# Mutations in an antibody Fv modeled against a Halomonas helix-hairpin-helix protein

The target was the helix-hairpin-helix DNA-binding motif class 1 domain-containing protein from Halomonas.

Target sequence (residues cited without a prefix): MKTLLKALSLSLLLGTASMALAQEVAPININTADAELLAELPGIGNAKAQAIIDERDANGPFDSVDALARVNGIGEATVANLRDQVEY

Starting Fv (heavy chain H: and light chain L:, each numbered sequentially): VH: QVQLQHSGGGLEQPGGSLRISCAASGFTVSDNIMSWVRQAPGKGLQWVSTIRSSGGTTHYADSVRGRFTVSRDTSKNMVYLQMNSLRVEDTALYYCVKTKWGTDFWGQGTLVTVSS VL: DIQMTQSPATLSVSPGETVTLSCRASQSIYKALAWYRHKAGQAPMILVSGASNLESGAPARFSGSGYGTEFTLTITSLQSEDFAVYYCLQRFSYPRTFGQGTKVEVK

All structures and effects on binding described here were computed, and none was tested by experiment.

(1) Upon introduction of glutamate in place of H:Gly55, in CDR-H2, the complex was predicted to form far less readily. The glycine had only grazed Gln50, on a target helix, and the mutant could not be placed reliably on the target. So faint a contact explained little, though the long acidic side chain may have been hard to accommodate at this edge of the interface.

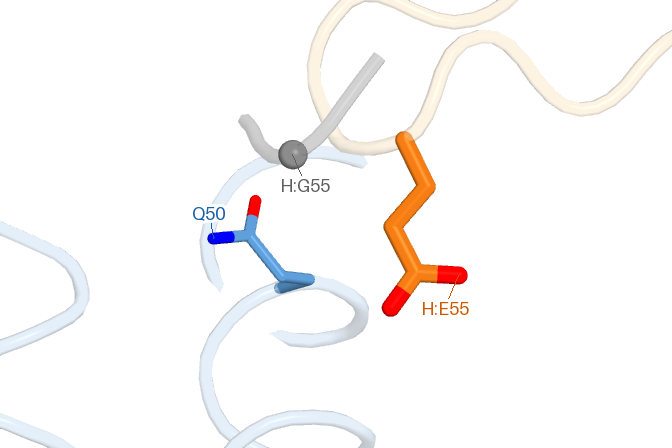
Glutamate in place of H:Gly55 near Gln50, with the old side chain gray, the new one orange and target residues blue, as in all close-ups. Here and below, any dashes link polar atoms that lie close in one sampled model; only those that persist from model to model count as bonds in the text.

(2) With asparagine in place of H:Ile33, in CDR-H1, the computed verdict was severe impairment. The isoleucine had rested against Asp54, Asp57 and Ala58 on one face of that helix, whereas the mutant had no dependable binding mode. A polar amide, costly to strip of water, was probably a poor substitute for branched hydrocarbon beside the alanine's methyl group.

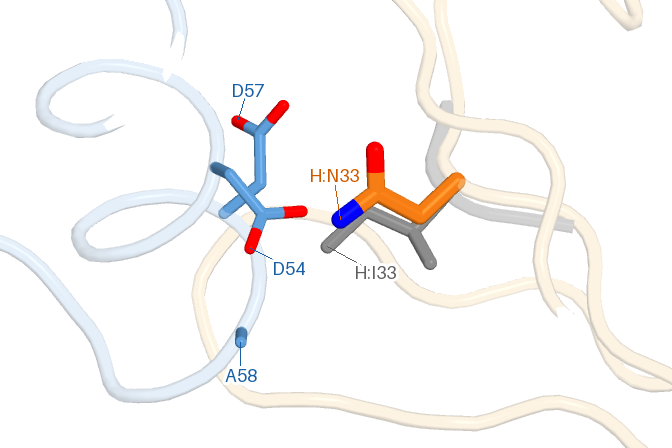
Asparagine in place of H:Ile33, overlaid on the earlier design's pose, with Asp54, Asp57 and Ala58.

(3) The modeled grip on the target loosened greatly with tryptophan in place of L:Tyr94, in CDR-L3. The tyrosine had lain against Asp54 and formed a hydrogen bond with it, but no convincing complex emerged for the mutant. Although also aromatic, the larger indole presumably could not put a donor where the phenolic hydroxyl had been.

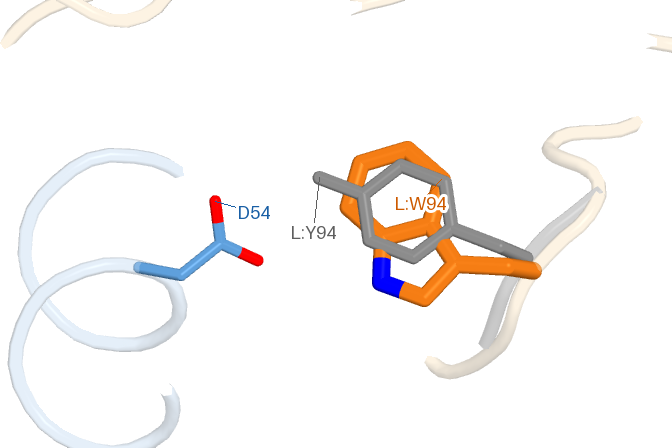
Tryptophan in place of L:Tyr94, superimposed on the earlier design's pose, with Asp54.

(4) Upon substitution of leucine for L:Tyr94, predicted association became far less favorable. The mutant's position on the target was uncertain. Leucine offered nonpolar surface but no side-chain donor for Asp54, again suggesting that the hydroxyl mattered.

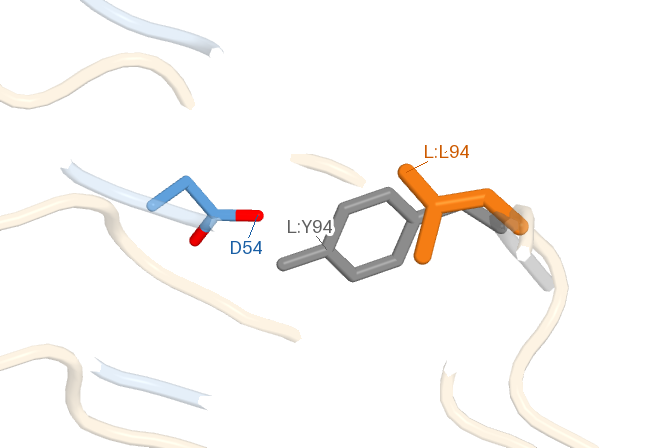
Leucine in place of L:Tyr94, laid onto the earlier design's pose, with Asp54.

(5) When leucine stood in place of H:Ser53, in CDR-H2, the prediction was a large impairment. The serine had made a hydrogen bond to Asp57, and the mutant yielded no trustworthy arrangement with the target. The mutation likely exchanged a compact partner for that carboxylate for bulk that could not bond to it.

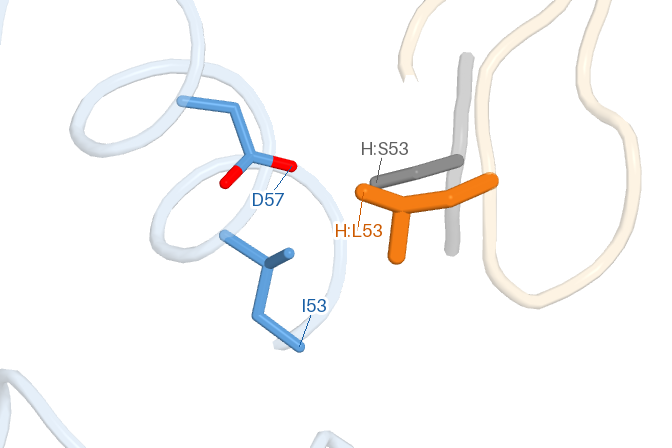
Leucine in place of H:Ser53, overlaid on the earlier design's pose, with Ile53 and Asp57.

(6) The predicted grip slackened sharply with lysine in place of H:Arg52, in CDR-H2. The arginine had lain against Asp54, while the mutant's placement remained unresolved. Since both residues were cationic, the inference was that arginine's reach or its flat guanidinium group mattered beyond charge alone.

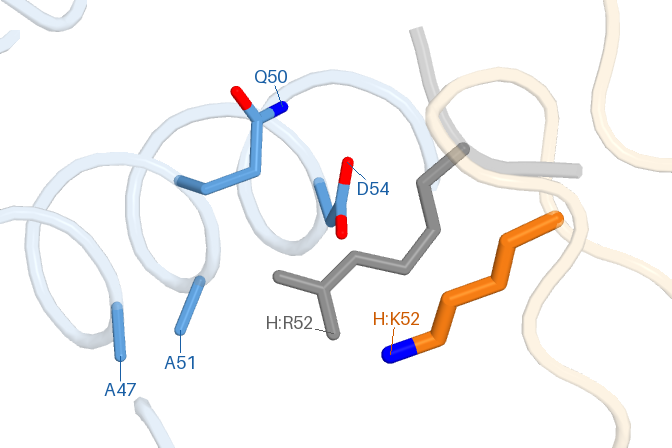
Lysine in place of H:Arg52, with Ala47, Gln50, Ala51 and Asp54.

(7) Upon introduction of aspartate in place of H:Gly55, the modeled complex formed about as readily as before. Where glycine had scarcely reached Gln50, aspartate leaned against it and formed a hydrogen bond to it through its own backbone. H:Ser54 also gained a hydrogen bond to Gln50, but H:Ile33 lost contact with Asp54, and these changes may have offset each other. The contrast with glutamate pointed to side-chain length rather than charge as the difficulty there. The starting Fv remained the working design.

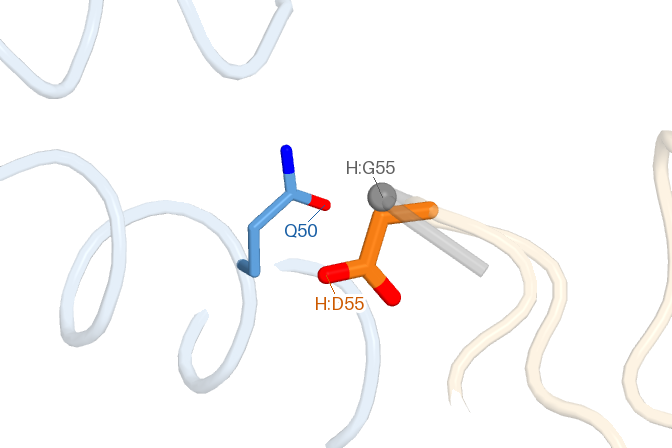
Aspartate in place of H:Gly55, with Gln50.

(8) With phenylalanine in place of H:Trp101, in CDR-H3, the computed verdict was impairment. The tryptophan had spread across Arg56 and the loop residues Asn31, Gly60 and Pro61, while its backbone formed a hydrogen bond with that of Asp57. The mutant could not be positioned with confidence. Its smaller ring probably covered too little of this patch.

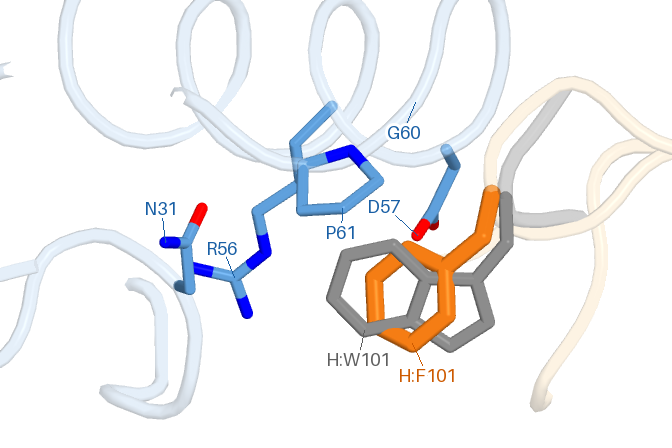
Phenylalanine in place of H:Trp101, with Asn31, Arg56, Asp57, Gly60 and Pro61.

(9) The modeled hold on the target weakened greatly with tyrosine in place of H:Ser53. No reliable complex remained in which to trace the serine's bond to Asp57. Tyrosine retained a hydroxyl but carried it much farther from the backbone, so this result and that for leucine together suggested room for only a small residue.

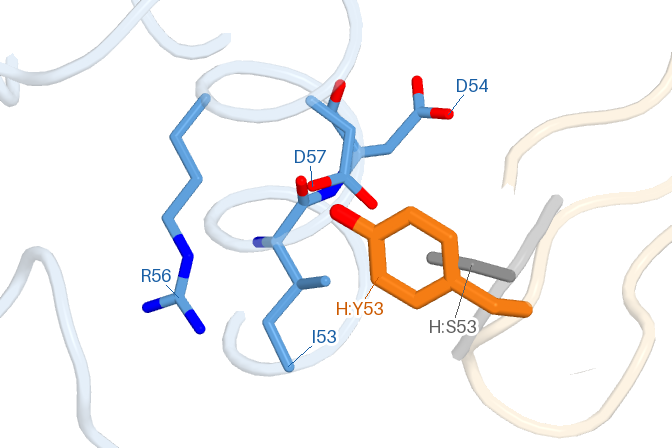
Tyrosine in place of H:Ser53, superimposed on the earlier design's pose, with Ile53, Asp54, Arg56 and Asp57.

(10) Upon introduction of lysine in place of L:Ala32, in CDR-L1, the complex was predicted to form far more readily. The alanine had hardly reached Asn59. Lysine ran alongside that residue, formed a salt bridge with Glu55 and donated a hydrogen bond to the backbone of Arg70. Its long, charged side chain apparently recruited acceptors beyond alanine's reach, outweighing the lost contacts of H:Ile33 with Asp54, H:Thr99 with Ala58 and H:Trp101 with Gly60. This mutant became the working design.

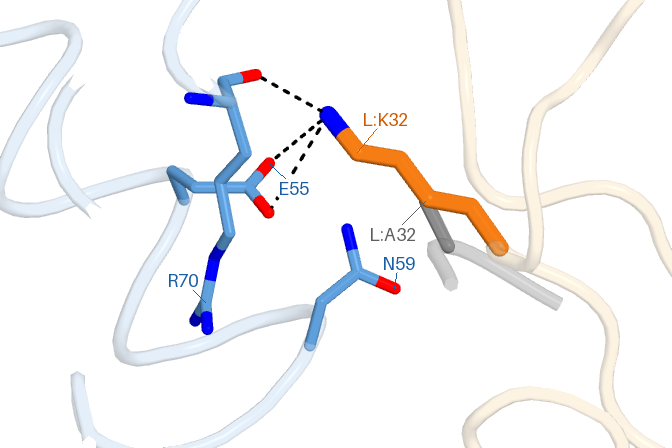
Lysine in place of L:Ala32, with Glu55, Asn59 and Arg70.

(11) When lysine stood in place of L:Tyr94 in the new working design, the predicted verdict was severe impairment. The tyrosine had kept its hydrogen bond to Asp54, but the mutant found no credible fit. Although lysine could in principle pair with a carboxylate, the results at this position collectively implied a need for a hydroxyl held in place by a rigid ring.

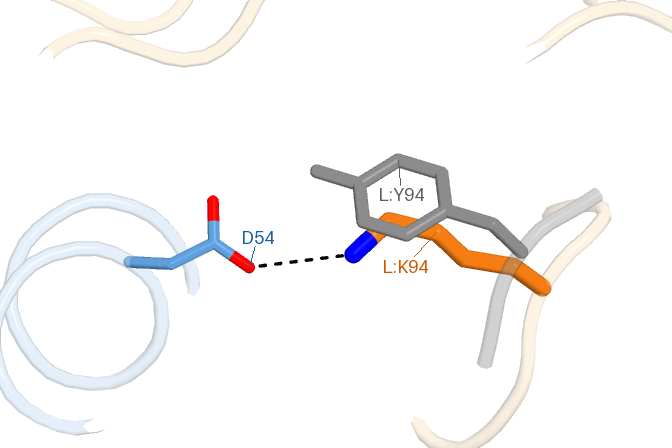
Lysine in place of L:Tyr94, with Asp54.

(12) The computed grip loosened with threonine in place of H:Ser54, in CDR-H2. Both residues sat against Gln50 and Ile53, so the contacts did not account for the decline. The added methyl group may have crowded the site or constrained the loop.

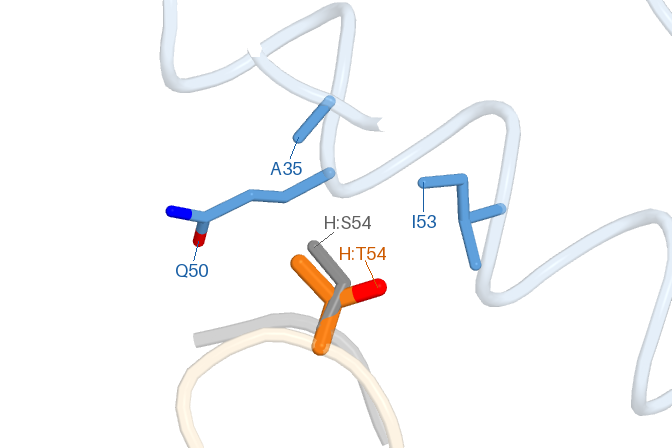
Threonine in place of H:Ser54, with Ala35, Gln50 and Ile53.

(13) Upon introduction of aspartate in place of L:Tyr30, in CDR-L1, the complex was predicted to form more readily. Neither residue touched the target consistently, leaving the gain unexplained by direct contact. An influence on the loop bearing L:Lys32 was one possibility. The mutation joined L:Lys32 in the working design.

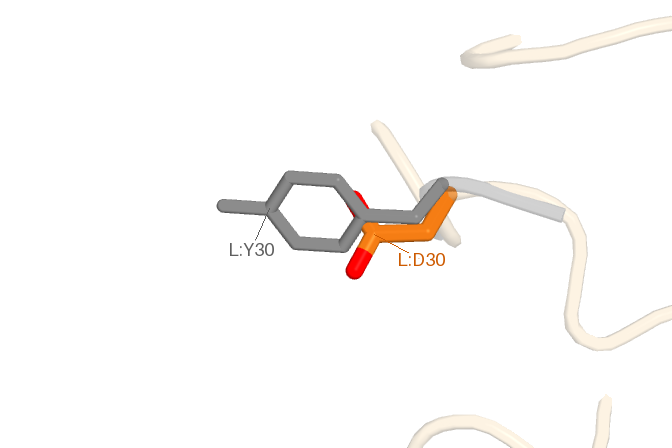
Aspartate in place of L:Tyr30, with no target residue near enough to be drawn.

(14) With methionine in place of L:Arg91, in CDR-L3, the modeled verdict was a large impairment. The arginine had donated a hydrogen bond to the backbone of Ala58, near the end of the helix, and its own backbone had bonded to Asn59. The mutant had no well-defined bound position. Methionine kept much of the length but lacked a side-chain donor, which the Ala58 carbonyl probably required.

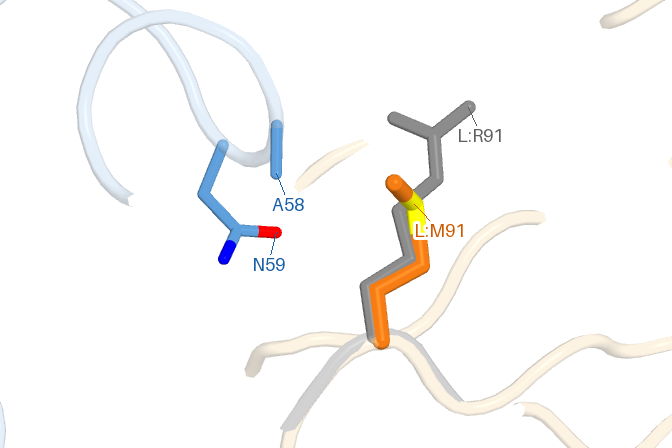
Methionine in place of L:Arg91, laid onto the earlier design's pose, with Ala58 and Asn59.

(15) The predicted grip loosened greatly with alanine in place of L:Arg96, in CDR-L3. The arginine only brushed Asp54 and Ala58 in the working design, yet without it no dependable complex was obtained. Those marginal contacts did not explain the loss. The arginine had formed a salt bridge with Asp54 in the starting Fv, and may still have supplied useful charge or supported neighboring loops.

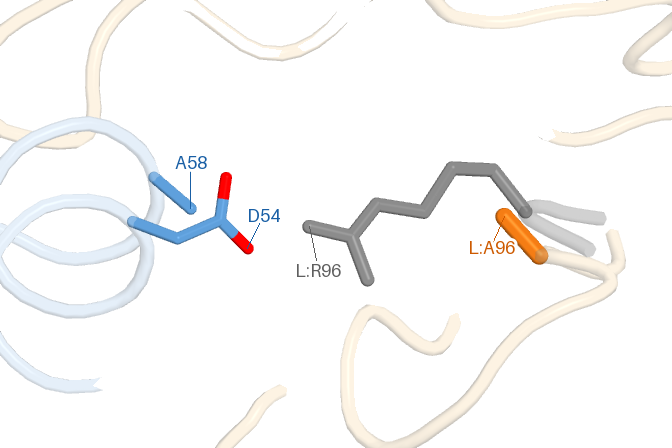
Alanine in place of L:Arg96, with Asp54 and Ala58.

The best design overall carried lysine in place of L:Ala32 and aspartate in place of L:Tyr30. Its interface was modeled with confidence, and its predicted binding was far better than that of the starting Fv.

Final Fv: VH: QVQLQHSGGGLEQPGGSLRISCAASGFTVSDNIMSWVRQAPGKGLQWVSTIRSSGGTTHYADSVRGRFTVSRDTSKNMVYLQMNSLRVEDTALYYCVKTKWGTDFWGQGTLVTVSS VL: DIQMTQSPATLSVSPGETVTLSCRASQSIDKKLAWYRHKAGQAPMILVSGASNLESGAPARFSGSGYGTEFTLTITSLQSEDFAVYYCLQRFSYPRTFGQGTKVEVK

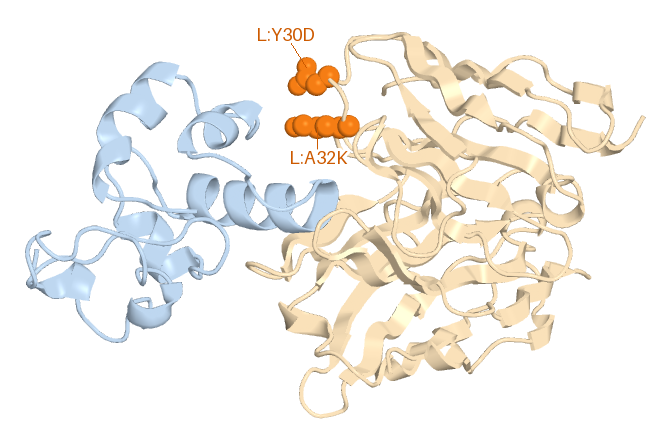
The whole final complex, with the target pale blue, the binder pale orange and the side chains that differ from the start as orange spheres.

The predictions favored a binder that surrounded the acidic helix from Gln50 to Asn59 with cations and well-placed hydrogen-bond donors. Asp54 paired with H:Arg52 through a salt bridge and with L:Tyr94 through a hydrogen bond. Asp57 engaged H:Ser53, H:Lys100 and the backbones of H:Trp101 and H:Gly102. L:Arg91 held Ala58 and Asn59, while a long cation at L:32 reached Glu55 and the Arg70 backbone, giving the largest computed gain. Close packing was best served by a branched hydrophobe at H:33, a broad indole at H:101 and a small serine at H:54. The models also preferred arginine at L:96 and aspartate at L:30, despite little or no direct contact.

They disfavored bulk at H:53, a polar amide at H:33, glutamate at H:55 and loss of the donors at L:91 and L:94. Even the conservative exchanges at H:52, H:54 and H:101 reduced predicted binding, suggesting that this target called for the exact shape and reach of a side chain as well as its chemical class.